The target was a SnoaL-like domain-containing protein.

Target sequence: MSPFDGVSPEQFIADFMTSFTDEIVRGEEDPGPIVDRYYTPDMIQIADGVRIDRDKLIAHIRPVRKNLTHYRLEVHEALASGNRIAARFTLHGQMRKKAVATEVHFFGELAADGRMSRAHQLTRALPTGQGGQGGQPAPGKEEA

Starting binder sequence: MSARVREAKERLRELARLLKRALRRRGIKNIRGKGYYTQYVVAFLDAIEDVLEESSDDDDYLADLEEMVEDAENFYEFLR

Computed backbone of the complex, before any changes:
Amino acid sequence: MSPFDGVSPEQFIADFMTSFTDEIVRGEEDPGPIVDRYYTPDMIQIADGVRIDRDKLIAHIRPVRKNLTHYRLEVHEALASGNRIAARFTLHGQMRKKAVATEVHFFGELAADGRMSRAHQLTRALPTGQGGQGGQPAPGKEEA
Amino acid sequence: MSARVREAKERLRELARLLKRALRRRGIKNIRGKGYYTQYVVAFLDAIEDVLEESSDDDDYLADLEEMVEDAENFYEFLR
């Protein structure tokens, strides 16, 4: 049994986070079905003291979809043991005209089907660049 | 300034105060420095400030204000 589909932990977390964010940002599908493909129905996350269940994640997703115009994920390292994964990655994003960068320390637990059932995150805001970071804006993305 | 614009701006100011208070209740004393999920809320709060400084009555501005009110309400539900 391998909830990681035979890929490295680094590749798994990159694929998971990027695919989820892509469906949220690019799609018009209701957030509920999207969340259900990535998280179990009884999912609980604790992120910087905020307890997040399915309904709270959906509430967060709605304004993010409307306002996130650019994002990029940078995975630094990850480790896996059994159905658990730990990772450190940086999310770069732009909410309307405001750039954000956040380093995330992530601990997750996966169901056998690869959906996330539990997560615990501790994050740190990073200075955003004064322009011209290495990445490019996604083609066709505009502020929501 | 139309009454609808004034009302939307006042509601948005109220929601901004609620969002800041909700972040502080969760132990986020420096609301500019913490949290992947909360970083988006903090960035949105900064965007609220920019929009509130505008002085306009056109329909596009009003529509944007009303959308931001809905977004703020959803972020508040997330933090509640």
């Amino acid at each position: 049994m391998s909830p990681f589909d035979g890929v490295s932990p680094e590749q798994f977390i990159a694929d998971f986070m990027t695919s989820f964010t892509d469906e949220i940002v690019r799609g018009e599908e209701d957030p509920g079905p999207i969340v259900d493909r990535y998280y179990t129905p009884d999912m609980i996350q604790i992120a910087d003291g905020v307890r997040i269940d399915r309904d709270k994640l959906i509430a967060h997703i709605r304004p993010v979809r409307k306002n996130l115009t650019h994002y990029r994920l940078e995975v630094h390292e990850a480790l896996a043991s059994g159905n658990r994964i730990a990772a450190r990655f940086t999310l770069h994003g732009q909410m309307r005209k405001k750039a954000v960068a956040t380093e995330v320390h992530f601990f997750g637990e996966l169901a056998a089907d690869g959906r996330m059932s539990r997560a615990h995150q501790l994050t740190r805001a990073l200075p955003t660049g004064q322009g011209g970071q290495g990445g490019q804006p996604a083609p066709g993305k505009e502020e929501a | 300034m139309s009454a609808r614009v004034r009302e939307a701006k006042e509601r948005l100011r109220e929601l901004a105060r609620l969002l800041k208070r909700a972040l502080r209740r969760r132990g986020i004393k420096n609301i500019r420095g913490k949290g992947y999920y909360t970083q988006y809320v903090v960035a949105f709060l900064d965007a609220i400030e920019d929009v509130l400084e505008e002085s306009s009555d056109d329909d596009d501005y009003l529509a944007d204000l009303e959308e931001m009110v809905e977004d703020a309400e959803n972020f508040y539900e997330f933090l509640r």

All structures described here were computed, and the effect of each mutation was inferred from those predictions rather than measured.

## Variant 1: M68Q

M68Q, in the binder's third helix, was predicted to diminish binding relative to the starting design. Met68 had rested against Arg96 in a target loop, and with glutamine the complex could not be modelled with confidence. Arginine has a nonpolar stem beneath its charged tip, which probably suited methionine better than a polar amide. The starting sequence remained the working design.

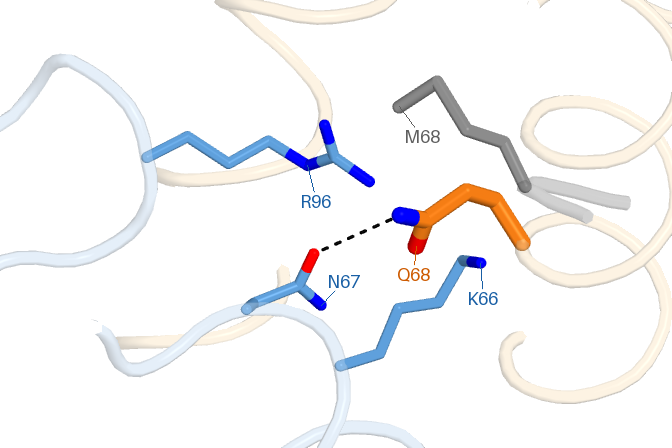
M68Q near target Lys66, Asn67 and Arg96, with the old side chain in gray, the new one in orange and target residues in blue. Here and below, any dashes link polar atoms that lie close in one sampled model; the discussion ignores those that don't recur across predictions.

## Variant 2: Q39L

In the second helix, Q39L was predicted to boost binding. Gln39 had touched Val100 on a target strand, and leucine kept that contact while also reaching Thr102. A hydrophobic side chain plausibly made a better partner for these methyl-bearing residues. Nearby, binder Lys34 gained a backbone hydrogen bond to target Thr123 and binder Tyr37 settled against target Gln45, although binder Tyr40 left target His60. This variant became the working design.

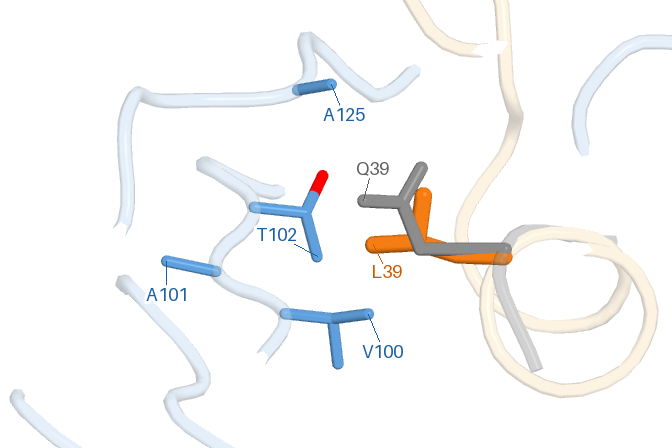
Q39L beside target Val100, Ala101, Thr102 and Ala125.

## Variant 3: E70K

The charge reversal E70K was predicted to be harmful. From the third helix, Glu70 had formed a salt bridge with Lys66 on a target helix, whereas lysine found no lasting partner. Replacing an attractive pair with like charges was the likely cost, and Glu70 stayed.

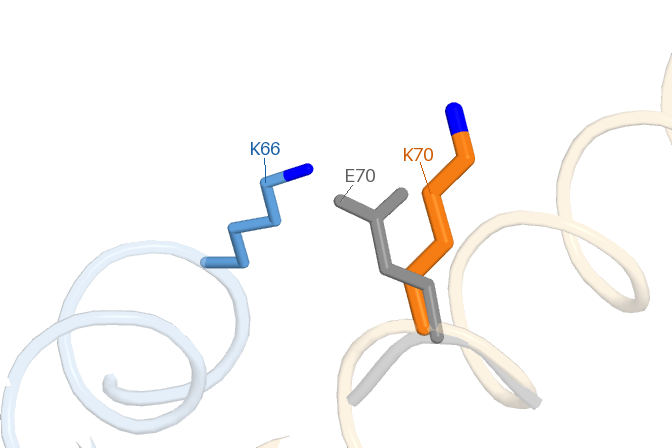
E70K with target Lys66.

## Variant 4: D50S

Predicted binding diminished with D50S, in the second helix. Asp50 had paired with target Lys98, but the small, neutral serine made no consistent contact. Binder Asp46 took up a salt bridge with that lysine and binder Ala43 also touched it, yet this apparently did not make up for the original pairing. The mutation was dropped.

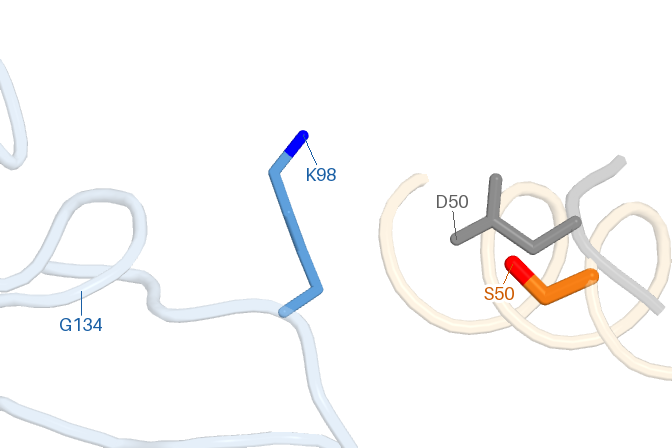
D50S with target Lys98 and Gly134.

## Variant 5: F75R

F75R was predicted to diminish binding sharply. Phe75, on the third helix, had nestled among target His60, Pro63, Val64 and Met95, and the arginine variant had no reliable placement on the target. Burying a charge in such largely nonpolar surroundings means stripping away its water with little in return, which may explain the loss. Phe75 was retained.

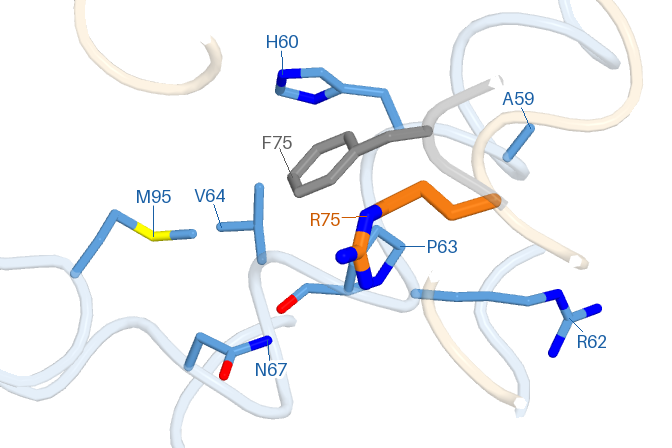
F75R, overlaid on the earlier design's pose, with target residues including His60, Pro63, Val64 and Met95.

## Variant 6: D71T

One helical turn away, D71T was predicted to be very harmful. Asp71 had lain against target Pro63 and Lys66, forming a salt bridge with the lysine and a hydrogen bond with target Asn67. With threonine, the binding arrangement became uncertain. Threonine lacks the charge and branches close to the backbone, which helices tolerate poorly, so either property could have contributed. The working design kept Asp71.

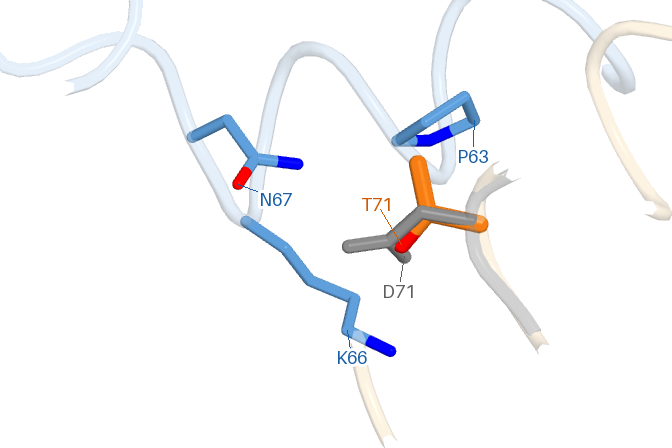
D71T, overlaid on the earlier design's pose, with target Pro63, Lys66 and Asn67.

## Variant 7: Y37H

Y37H, in the second helix, was predicted to diminish binding. Tyr37 had bridged the target's strands and a helix, touching Gln45, Ala47, Ile52, Leu57 and His60 and hydrogen bonding to Gln45. Histidine preserved the contacts with Ile52 and His60, including a backbone hydrogen bond to the latter, but lost the rest. Its smaller, more polar ring seemed unable to fill the site, and it was not adopted.

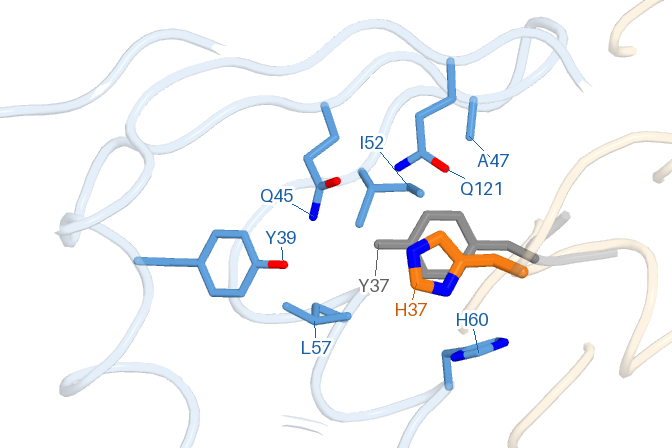
Y37H among target residues including Gln45, Ala47, Ile52, Leu57 and His60.

## Variant 8: F78Q

A large drop in predicted binding followed F78Q. Near the end of the third helix, Phe78 had covered target Ile52, Lys56, Ala59 and His60. The glutamine variant gave no trustworthy model of the complex. A flexible amide was probably a poor substitute for a flat, nonpolar ring fitted to this surface, so Phe78 stayed.

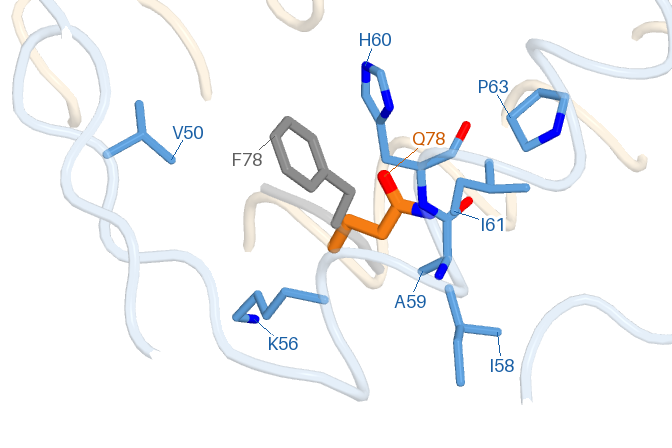
F78Q, overlaid on the earlier design's pose, with target residues including Val50, Lys56, Ala59 and His60.

## Variant 9: F44T

F44T was predicted to be strongly harmful. Phe44, in the second helix, had leaned on target Asn67, while threonine made no persistent contact. The binder also moved, gaining some contacts but losing those of its Arg26, Lys34 and Tyr36 with target Val50, Thr123 and Leu91, respectively. Such distant changes suggested that the ring helped hold the binder's shape or orientation. The variant was set aside.

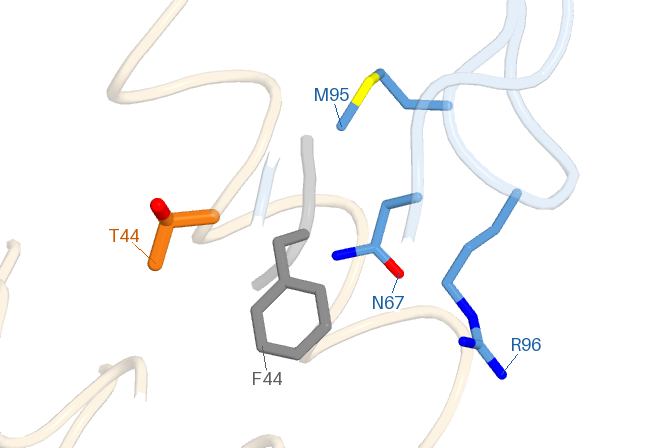
F44T near target Asn67, Met95 and Arg96.

## Variant 10: F75Y

F75Y, which added only a hydroxyl group, was predicted to diminish binding greatly. Tyrosine hydrogen bonded to target His60 and still touched Pro63, but lost phenylalanine's contacts with Val64 and Met95. The binder sat differently, and its Tyr37 no longer hydrogen bonded to target Gln45. Together with F75R, this suggested a snug site with little tolerance for extra length or polarity, even when a new hydrogen bond formed. Phe75 again remained.

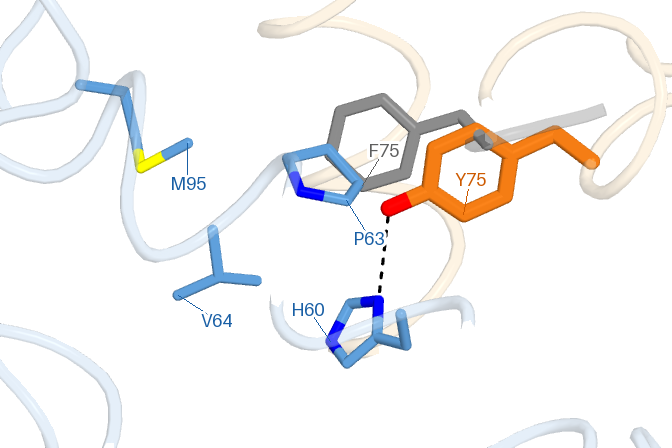
F75Y among target His60, Pro63, Val64 and Met95.

## Variant 11: R32S

R32S, in the loop before the second helix, was predicted to be harmless, with binding about unchanged. Arginine and serine both only grazed target Ala125, so there seemed to be little interaction to lose. With no clear gain, the working design kept Arg32.

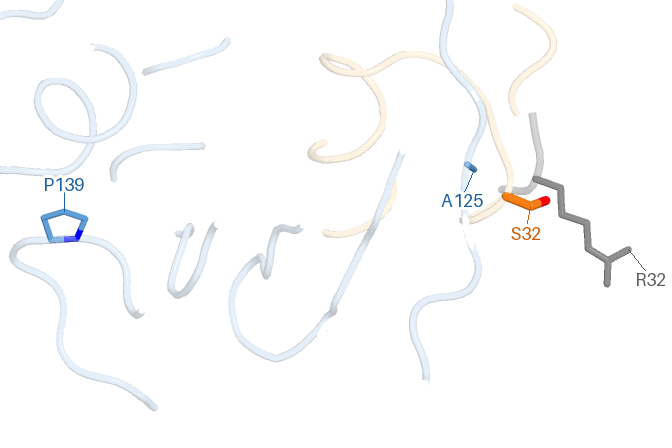
R32S near target Ala125 and Pro139.

## Variant 12: K29Y

In the same loop, K29Y was predicted to be harmful. Neither lysine nor tyrosine held a stable contact with the target, and the only change noted elsewhere was that binder Tyr40 regained target His60. The contacts did not explain this result. Lys29 was kept.

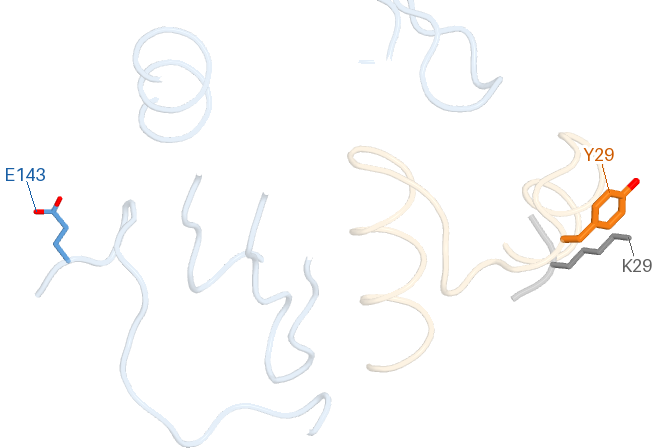
K29Y with target Glu143.

## Variant 13: D64G

The prediction for D64G was diminished binding. Asp64, on the third helix, had formed a salt bridge with target Arg96, which glycine could not replace, and binder Tyr40 also lost touch with target Leu91. Because glycine tends to loosen helices, the cost could have come from flexibility as well as the missing charge. The mutation was discarded.

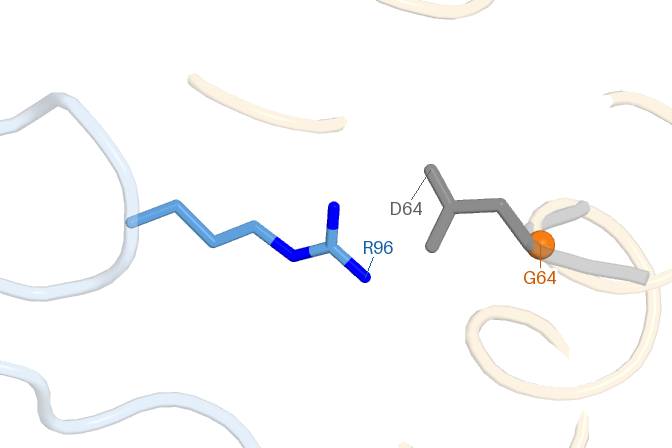
D64G with target Arg96.

## Variant 14: F78W

F78W was predicted to be highly harmful. Where phenylalanine had fitted against target Ile52, Lys56, Ala59 and His60, tryptophan left the binder without a dependable position. Since both a polar amide and a larger aromatic group fared badly here, the site appeared to select for shape as well as nonpolar character. The working design was unchanged.

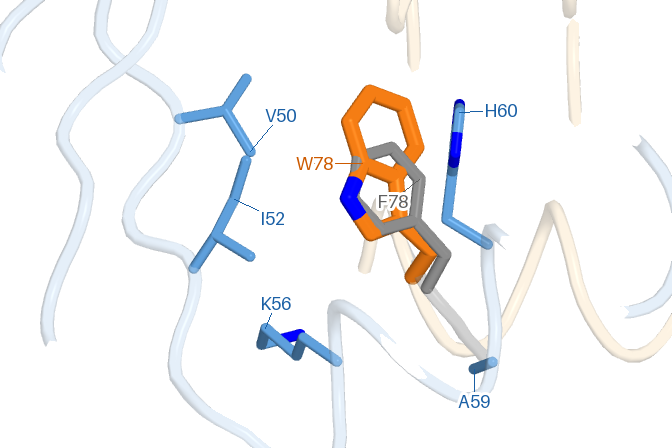
F78W among target Val50, Ile52, Lys56, Ala59 and His60.

## Variant 15: Y37K

With Y37K, binding was predicted to diminish. Lysine kept tyrosine's hydrogen bond to target Gln45 and still touched His60, but gave up Ala47, Ile52, Leu57 and the backbone hydrogen bond to His60. Binder Phe78 also lost target Ala59. Histidine and lysine had each reproduced only part of tyrosine's role, implying that the broad ring and polar tip were valuable together. Tyr37 stayed.

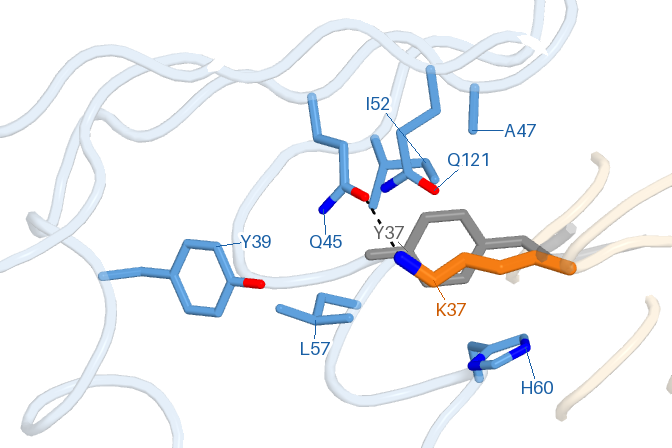
Y37K among target residues including Gln45, Ala47, Ile52, Leu57 and His60.

## Variant 16: G35S

G35S, just before the second helix, was predicted to be helpful. Glycine had merely brushed target Asp48 and Thr123. Serine sat against target Ala47 and Asp48 and made backbone hydrogen bonds with Asp48 and Thr123. Binder Leu39 also reached target Ala125, although binder Tyr36 gave up its backbone bond to Thr123 and Tyr37 lay less closely against Gln45. A small side chain may have both filled a gap and steadied the loop. Ser35 joined Leu39 in the working design.

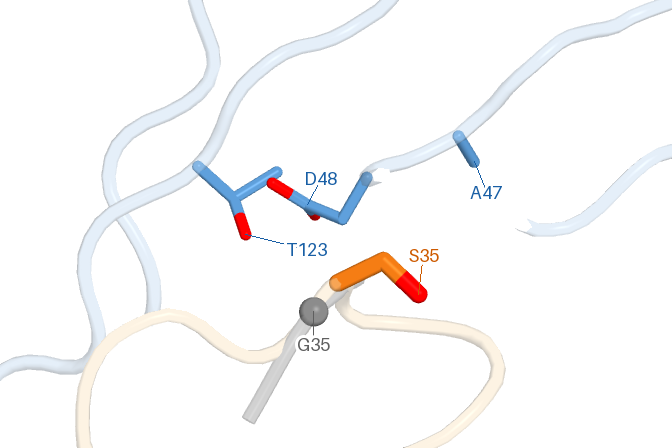
G35S beside target Ala47, Asp48 and Thr123.

## Variant 17: Y40I

Y40I, in the second helix, was predicted to boost binding. Tyr40 had touched target Val64, Leu68, Leu91, Met95 and Val100, whereas isoleucine touched only His60 and Met95. Binder Tyr36 meanwhile exchanged target Thr102 and Val104 for Gly93 and Val100, and binder Phe75 lost target Val64. The contacts alone did not account for the gain, though a compact hydrophobic residue may have let its neighbours settle more comfortably. Ile40 was carried into the working design.

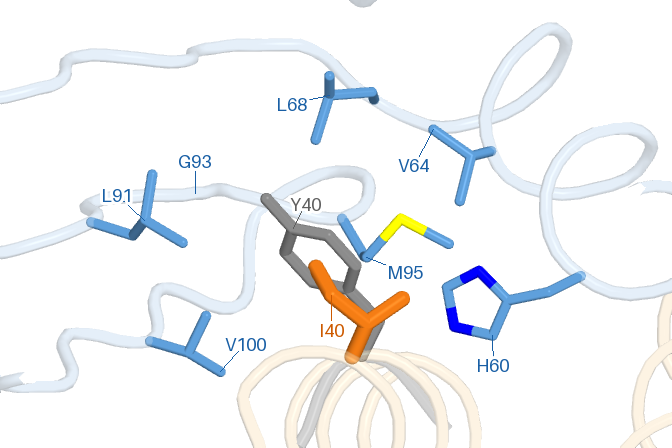
Y40I among target residues including His60, Val64, Leu91, Met95 and Val100.

## Variant 18: E77S

E77S, late in the third helix, was predicted to be harmless but brought no clear benefit. Glu77 had made a backbone hydrogen bond with target Lys56, while serine only skimmed Lys56 and Ala59. Binder Phe78 gained a backbone bond to that lysine, perhaps compensating. Binder Ile40 also reached target Val100, and binder Arg26 came near the like-charged Lys56. Glu77 was retained.

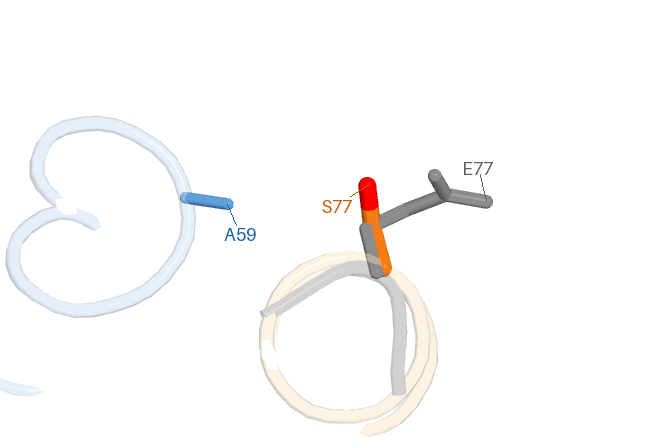
E77S with target Ala59.

## What the predictions favor

The best design combined Q39L, G35S and Y40I. It was predicted to bind far better than the starting sequence, with a confidently modelled interface.

Final binder sequence: MSARVREAKERLRELARLLKRALRRRGIKNIRGKSYYTLIVVAFLDAIEDVLEESSDDDDYLADLEEMVEDAENFYEFLR

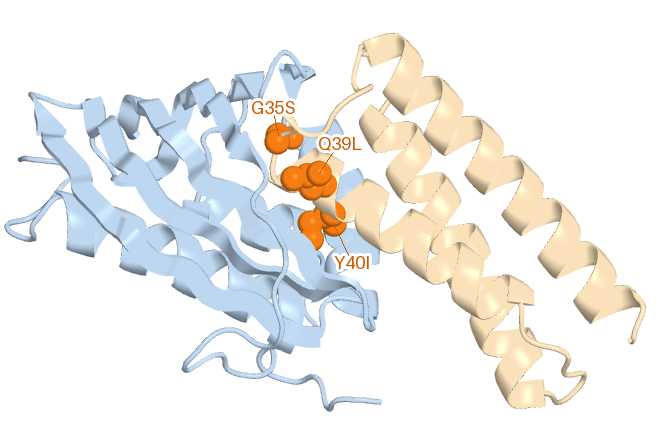
The whole final complex, with the target in pale blue, the binder in pale orange and side chains that differ from the start as orange spheres.

The predictions favor a closely fitted aromatic core around target His60. On the binder, that means phenylalanine at 75 against target Pro63 and Met95, phenylalanine at 78 against Ile52 and Lys56, and tyrosine at 37 reaching Gln45. Phe44, beside target Asn67 and Met95, appears to support this arrangement. Next to the core, aliphatic residues are preferred: leucine at 39 against target Val100 and isoleucine at 40 against His60 and Met95. Serine at 35 suits the meeting point with target Asp48 and Thr123.

Around this core, the target's positive charges favor acidic partners: binder Asp50 for Lys98, Asp64 for Arg96, and Glu70 and Asp71 for Lys66, with Met68 lying against Arg96. Binder positions 32 and 77 tolerate serine. The predictions argue against removing or reversing those paired charges, putting polar groups at 44, 68, 75 or 78, enlarging the rings at 75 or 78, and trading Tyr37 for a side chain that covers less of its site.